The target is a predicted Fe-Mo cluster-binding protein of the NifX family, from Sharpea.

Target sequence: MKIAVPFENENVYSDFGSAKQFKVYNIEDQSIKSTQILDTKGIKFGALAVLLNEHDVKLVLLDEVSKGSASALKTNGIQYEEHVTGNCDSCVKEYLSREE

Starting nanobody, numbered sequentially: QVQLQESGGGLVQAGGSLRLSCTYSGQTSSILLIGWFRQAPGKERETVATILMREGFTQYADAVKGRFTISRDNAKDTVYLEMNSLKPEDTAVYYCASFVYVGRGKFEINWGQGTQVTVSS

Predicted structure:
């Protein structure tokens, strides 16, 4: 499965809808197998849910998200957790340790 | 498939107003959202405003909040961008784009041809 995090300088970017990059984590057997940086190319708000769907993202760990963007994520079959802050890699590792 | 046609661009003085139209046709029931985007010379394309077609949620870039309004007219299959209090920095080619579900969890982005907006000081 793939997990994405709004990304800036190793940290979770606070506003999902305005993120310029996402760090995408490919997860197998409860471990990070690979990562990539996804440039949003000026796409914002609910349209980001479509971009993430194109990259097969199933979960976003994010800090803040608008009602419109959250609705778009849901429509695209993407789950999310709110109020996630700090180092992106650490956040994903912590998530994986909780879901075992 | 979805086709888009923009219109309503032009030359306007700072402080003036324009209304852009984006008429969509084809398999329109699968449109998740329509957005207005703009690209000034030498700059990256940026999102101006979006509208979720079913729920009606709108979002705006900070630079245009309070000045621009995105809306839709279902009877005319058209999304509008009403631009008020225009500034020279709003000068750009404006594009509409549709984000369309095409099955199997995949979406398609369809771009219009663009319409020029020029704001003189």
């Amino acid at each position: 499965m793939k997990i994405a995090v709004p990304f800036e300088n190793e940290n979770v970017y606070s506003d999902f809808g305005s993120a310029k990059q996402f760090k995408v984590y490919n997860i197998e057997d409860q471990s990070i197998k690979s990562t990539q940086i996804l440039d949003t190319k000026g796409i914002k708000f609910g349209a980001l849910a479509v971009l993430l769907n194109e990259h097969d993202v199933k979960l976003v760990l994010l800090d803040e998200v608008s009602k419109g963007s959250a609705s778009a994520l849901k429509t695209n079959g993407i789950q999310y957790e709110e109020h996630v802050t700090g180092n992106c890699d650490s956040c994903v590792k912590e998530y994986l340790s909780r879901e075992e | 498939q979805v086709q888009l046609q923009e219109s309503g661009g032009g030359l306007v003085q700072a402080g003036g107003s324009l209304r852009l139209s984006c008429t969509y046709s084809g398999q329109t029931s699968s449109i998740l959202l329509i957005g207005w985007f703009r690209q000034a010379p030498g700059k990256e394309r940026e999102t101006v405003a979006t509208i979720l077609m079913r729920e009606g949620f709108t979002q705006y870039a900070d630079a245009v909040k309070g000045r621009f309004t995105i809306s839709r007219d279902n009877a005319k299959d058209t999304v509008y961008l009403e631009m008020n209090s225009l500034k020279p920095e709003d000068t750009a080619v404006y594009y509409c784009a549709s984000f369309v579900y095409v099955g199997r969890g995949k979406f398609e982005i369809n771009w219009g041809q663009g319409t020029q907006v020029t704001v003189s000081s």

All structures and outcomes here are computed, not measured, with each design assessed at its predicted interface.

## Step 1

How does the starting nanobody, our template, respond to L32N+G105R?

Prediction: It ranks far lower. In the template, Leu32 in CDR1 packs against target Thr75, and the backbone of Gly105 in CDR3 hydrogen-bonds to target Asn53. The variant has no reliable placement, so either mutation could be responsible.

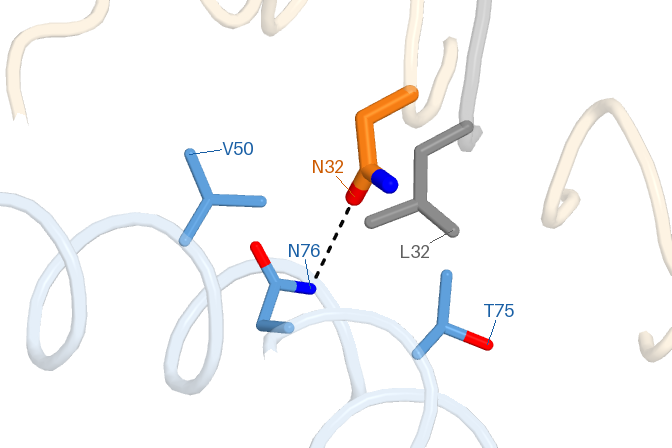
L32N near target Val50, Thr75 and Asn76, with the old side chain gray, the new one orange and target residues blue. Dashes in these pictures mark polar contacts in a single prediction; the text goes by what most predictions agree on, which may be fewer bonds.

## Step 2

What does F57K+F107S do?

Prediction: The calculation disfavors it. Phe57 in CDR2 rests on target Lys67, Gly68 and Ser71, and Phe107 in CDR3 on target Val50 and Asn76. Replacing both rings with polar groups plausibly costs packing, though the new pose is uncertain.

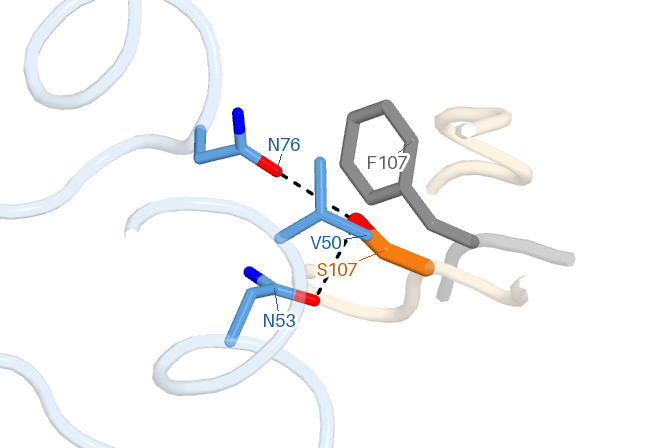
F107S near target Val50, Asn53 and Asn76.

## Step 3

How does L33Y+F57Q+G105Q fare?

Prediction: It is predicted to impair binding severely. Leu33 in CDR1 lies against target Gly46 and Ala47, a helical surface where tyrosine may be too bulky. With two other contact residues changed and no dependable pose, that remains a guess.

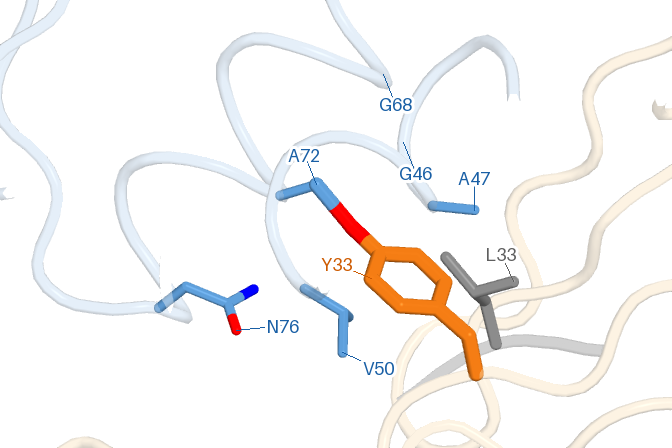
L33Y near target Gly46, Ala47 and Val50.

## Step 4

What follows from L32I+L52A+I109T?

Prediction: The design ranks much lower and cannot be placed with confidence. Leu52 in CDR2 covers target Gly68, while Ile109 in CDR3 grazes target Glu54. Shrinking both may remove useful nonpolar surface, and the Thr75 contact on the target could also be affected through Ile32.

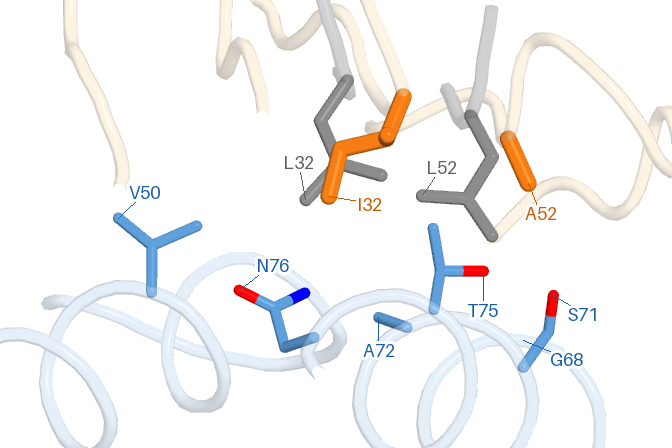
L32I+L52A near target Gly68, Ala72 and Thr75.

## Step 5

And L32I+E55S+Q59E?

Prediction: This set is predicted to diminish binding. Ile32 still meets target Thr75, and Glu59 in CDR2 keeps glutamine's packing on target Phe45 and hydrogen bonds to target Ser66 and Ser69. Ser55, shorter than glutamate, loses the hydrogen bond to target Ser71, which may explain the decline.

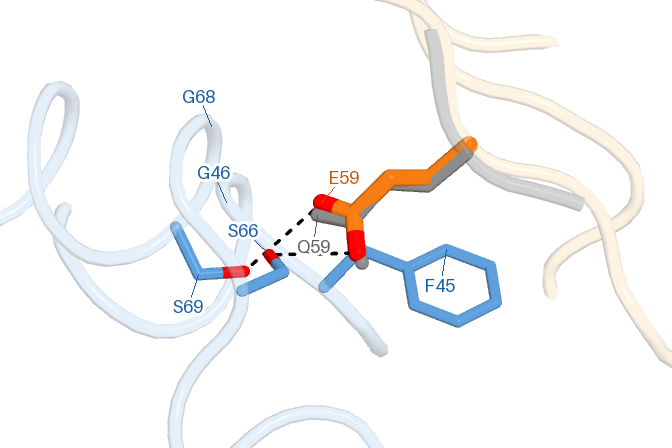
Q59E near target Phe45, Ser66 and Ser69.

## Step 6

Where does L32D+G105Q+F107V land?

Prediction: It ranks far below the template, with no trustworthy pose. Aspartate puts a charge where leucine packed on target Thr75, valine offers target Val50 less surface than phenylalanine, and glutamine restricts a flexible glycine position. Any of these could contribute.

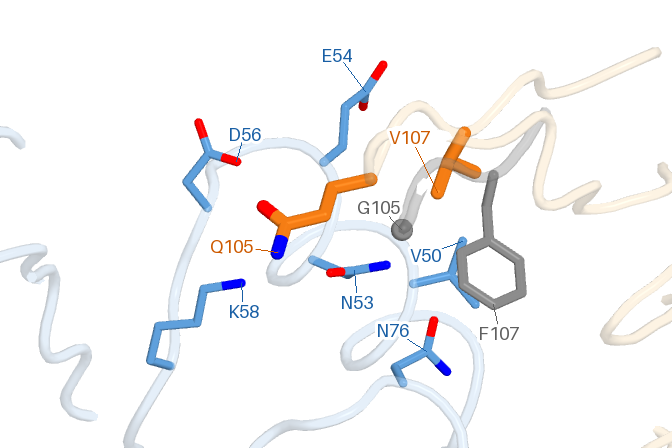
F107V+G105Q near target Val50, Asn53 and Asn76.

## Step 7

What is the effect of T28I+L52F+Y101R?

Prediction: The calculation strongly disfavors it, and the pose is unresolved. Thr28 in CDR1 and Tyr101 in CDR3 have no consistent target contacts to lose. A ring at 52 might crowd target Gly68, although the added charge at 101 could also matter.

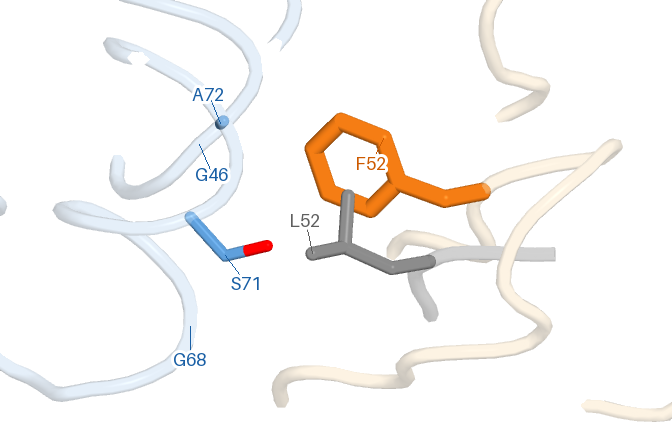
L52F near target Gly68, Ser71 and Ala72.

## Step 8

How does F57L+Y101L+V102P compare?

Prediction: It ranks higher and becomes the template. Leu57 keeps target Lys67 and Gly68 but lets go of Ser71. In CDR3, Pro102 packs on target Asn76 and Leu101 brushes target Thr75, where neither predecessor made steady contact. Nanobody Phe99 also gains target Ile43.

The nanobody gives up Gly105's hydrogen bond, Lys106's salt bridge to target Asp56 and Phe107's contact with target Asn76. Proline may brace the loop in a better-fitting shape, but its effect is not isolated.

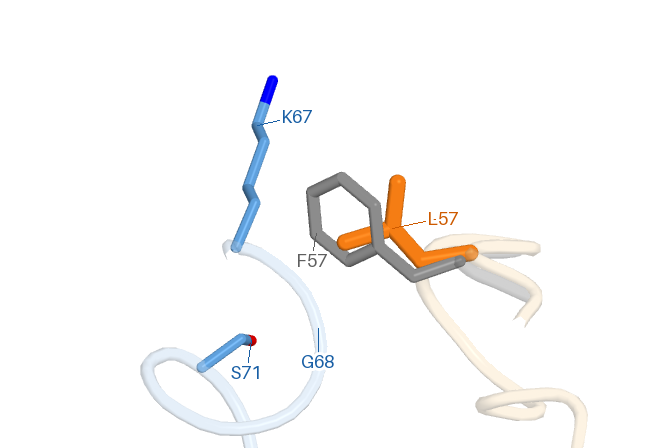
F57L near target Lys67, Gly68 and Ser71.

## Step 9

What happens with E55D+F99L+P102V?

Prediction: Binding is predicted to diminish sharply, and no convincing pose emerges. Phe99 spans target Ile43, Ala47 and Val50, a hydrophobic patch that leucine may cover less fully. The shorter Asp55 may miss target Ser71, and the proline that met target Asn76 is gone.

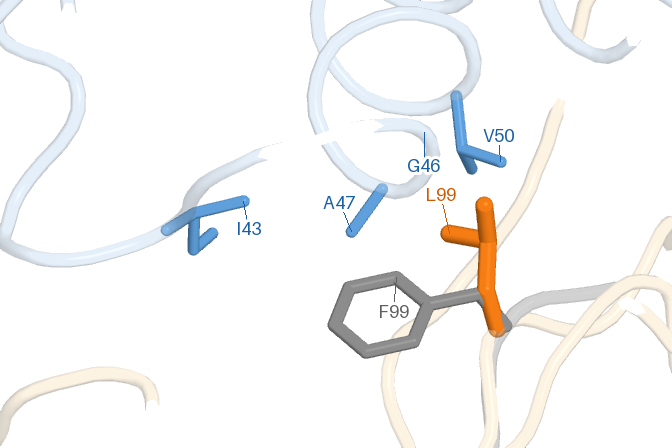
F99L overlaid on the template's pose, near target Ile43, Ala47 and Val50.

## Step 10

How is T50V+L52S in CDR2 judged?

Prediction: It is disfavored by the calculation. Val50 of the nanobody packs on target Phe45, which threonine only skimmed, but Ser52 loses leucine's contact with target Gly68. Glycine leaves the helix backbone exposed, and covering it may matter more than the new contact.

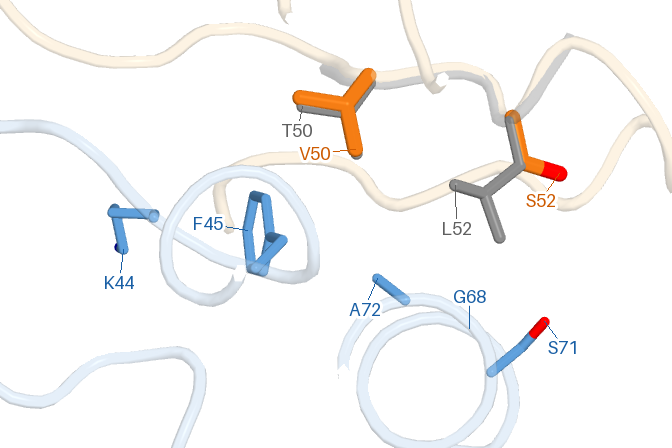
T50V+L52S near target Phe45 and Gly68.

## Step 11

What comes of L32F+L33I+E108P?

Prediction: These mutations are predicted to improve binding, and the template adopts them. Phe32 reaches target Val50 and Ala72 as well as Thr75, its broad ring bridging two helices. Pro108 in CDR3 packs on target Glu54, replacing a glutamate that made no steady contact and may have been repelled. These gains plausibly outweigh Ile33 keeping only target Gly46 and Leu57 losing target Lys67.

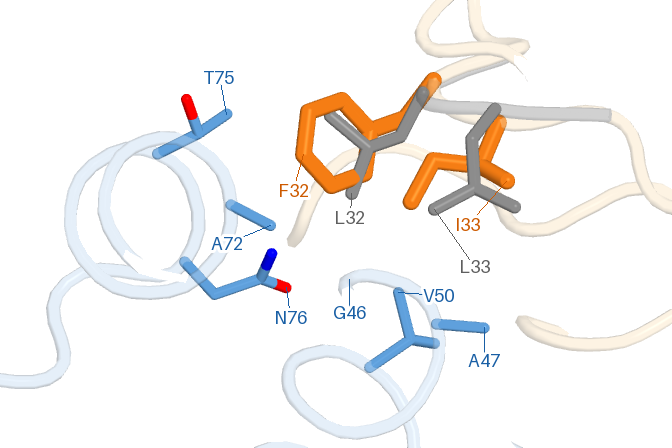
L32F+L33I near target Gly46, Val50, Ala72 and Thr75.

## Step 12

Where does F32D+I33M+L57E rank?

Prediction: It ranks far lower, without a credible pose. Aspartate replaces the ring lying on target Val50, Ala72 and Thr75, and burying a charge there is probably costly. Met33 and Glu57 also alter the residues facing target Gly46 and Gly68.

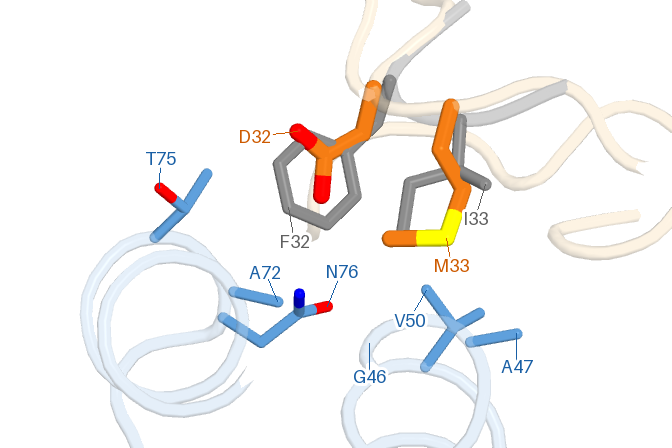
F32D+I33M near target Gly46, Val50, Ala72 and Thr75.

## Step 13

What about F99M+P108F?

Prediction: The pair is predicted to impair binding greatly. Met99 keeps target Ala47 and Val50 but loses Ile43, while Phe108 still packs on target Glu54. Thinner hydrophobic coverage and the loss of proline's rigidity are both possible causes.

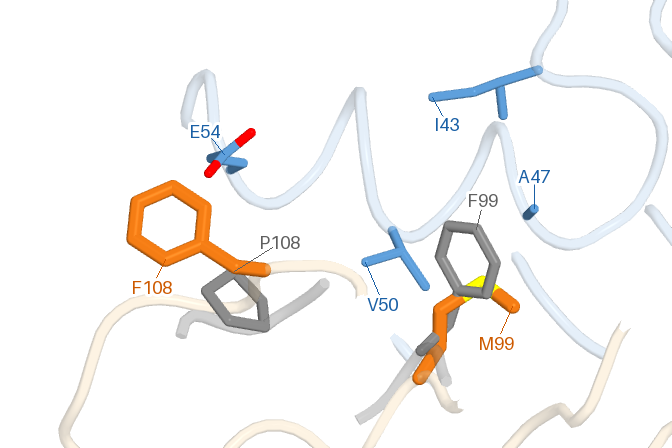
F99M+P108F near target Ile43, Ala47, Val50 and Glu54.

## Step 14

How does R54N+F99E+P108G perform?

Prediction: It is heavily disfavored, and its placement is uncertain. Arg54 in CDR2 has no stable target contact. Likelier causes are the charge of Glu99 facing the hydrophobic patch, and a flexible glycine replacing the proline beside target Glu54.

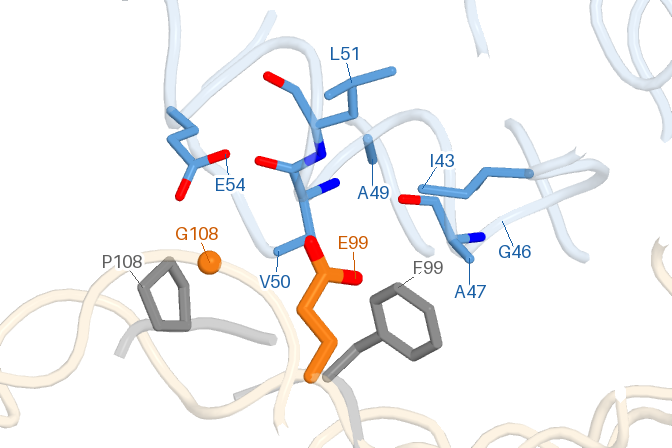
F99E+P108G overlaid on the template's pose, near target Ile43, Val50 and Glu54.

## Step 15

What does F32Y+P102V change?

Prediction: The variant ranks lower. Tyr32 hydrogen-bonds to the backbone of target Ala72 and still packs on Ala72 and Thr75, but loses target Val50. Val102 loses target Asn76, while Leu101 settles on target Thr75. The gains apparently do not repay the lost packing.

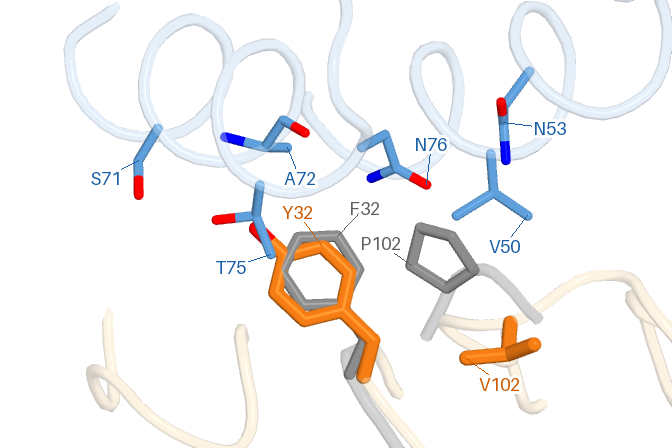
F32Y+P102V near target Val50, Ala72, Thr75 and Asn76.

## Step 16

And T50R+L52K+F99M?

Prediction: A large drop in binding is predicted, with no reliable pose. Arg50 brings a long, positive side chain near target Lys44 and Phe45, where repulsion or crowding is possible. Lys52 replaces the nonpolar cover on target Gly68, and Phe99's ring is again removed.

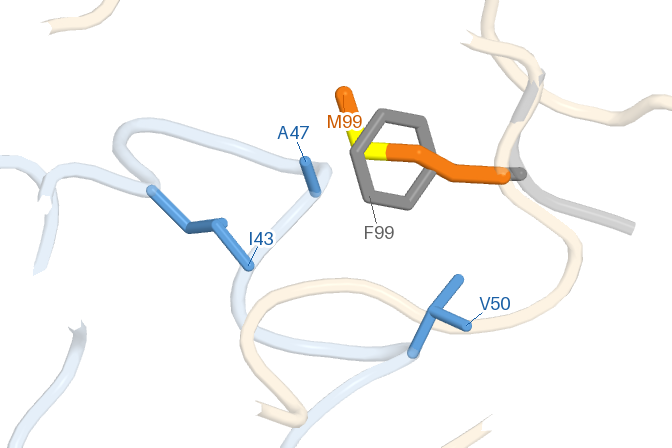
F99M overlaid on the template's pose, near target Ile43, Ala47 and Val50.

## Step 17

What results from I33K+L57V+P102G?

Prediction: The design ranks much lower and its pose is unclear. Lysine puts a charge where isoleucine met target Gly46, and glycine removes the ring that packed on target Asn76. Leu57 only grazes target Gly68, so its replacement may matter less.

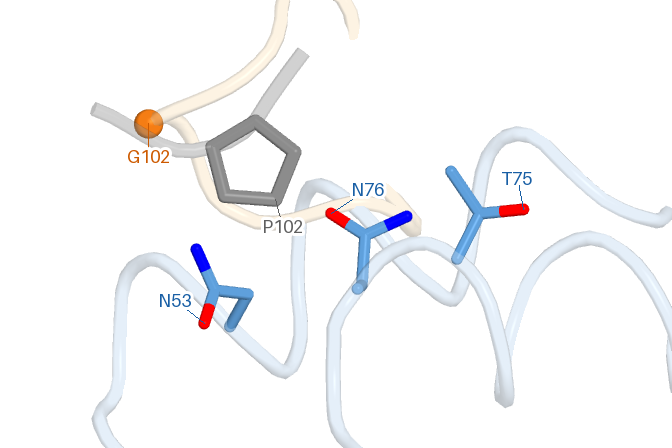
P102G overlaid on the template's pose, near target Asn53, Thr75 and Asn76.

## Step 18

How does T28I+V100L turn out?

Prediction: It is predicted to boost binding and is carried forward. Ile28, like threonine, makes no steady target contact, and Leu100 in CDR3 touches target Val50 as lightly as valine did. Ile33 now packs on target Ala47, but the mutated residues' own contacts do not explain the gain.

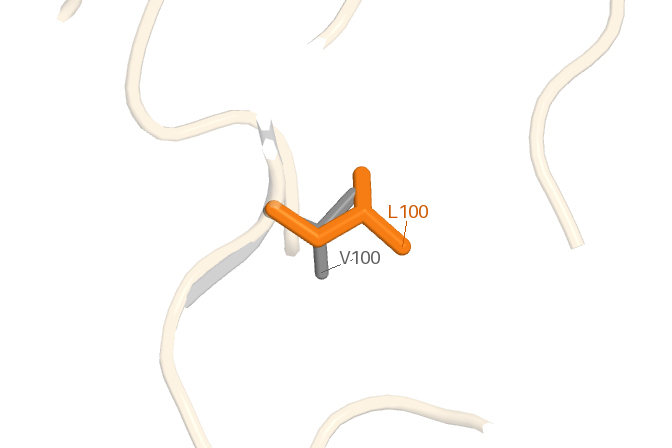
V100L, with no target residue close enough to be drawn.

## What the predictions favor

The best design combines steps 8, 11 and 18. It ranks far above the starting nanobody and has a confidently predicted interface.

Final sequence: QVQLQESGGGLVQAGGSLRLSCTYSGQISSIFIIGWFRQAPGKERETVATILMREGLTQYADAVKGRFTISRDNAKDTVYLEMNSLKPEDTAVYYCASFLLPGRGKFPINWGQGTQVTVSS

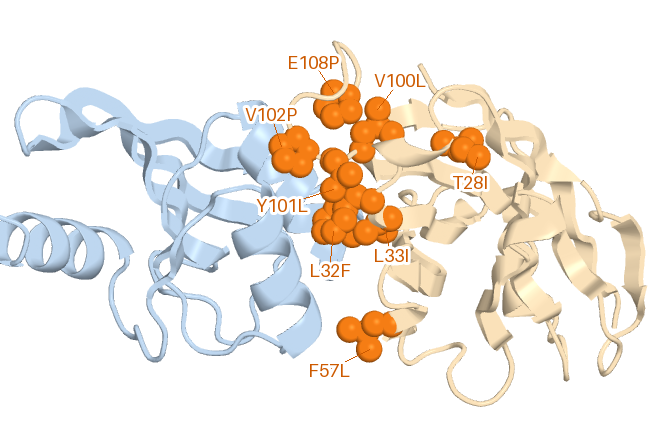
The final complex, with the target pale blue, the nanobody pale orange and side chains that differ from the start as orange spheres.

The predictions favor hydrophobic coverage of target Ile43, Ala47, Val50 and Ala72. Phenylalanines at nanobody positions 32 and 99 supply much of it, helped by Ile33, Ile109 and framework Phe37. Prolines at 102 and 108 suit the contacts with target Asn76 and Glu54, and leucine is preferred at 52.

Polar anchors complete the modelled interface. Framework Thr47, never mutated, hydrogen-bonds to the backbone of target Gly42 and Lys44. Glu55 has the length to reach target Ser71, while Gln59 rests on target Phe45.

The calculation disfavors designs that put charges at 32, 33, 52 or 99, replace Phe99, shorten Glu55 or remove either proline. Because mutations always come in groups, these preferences are inferences about individual positions.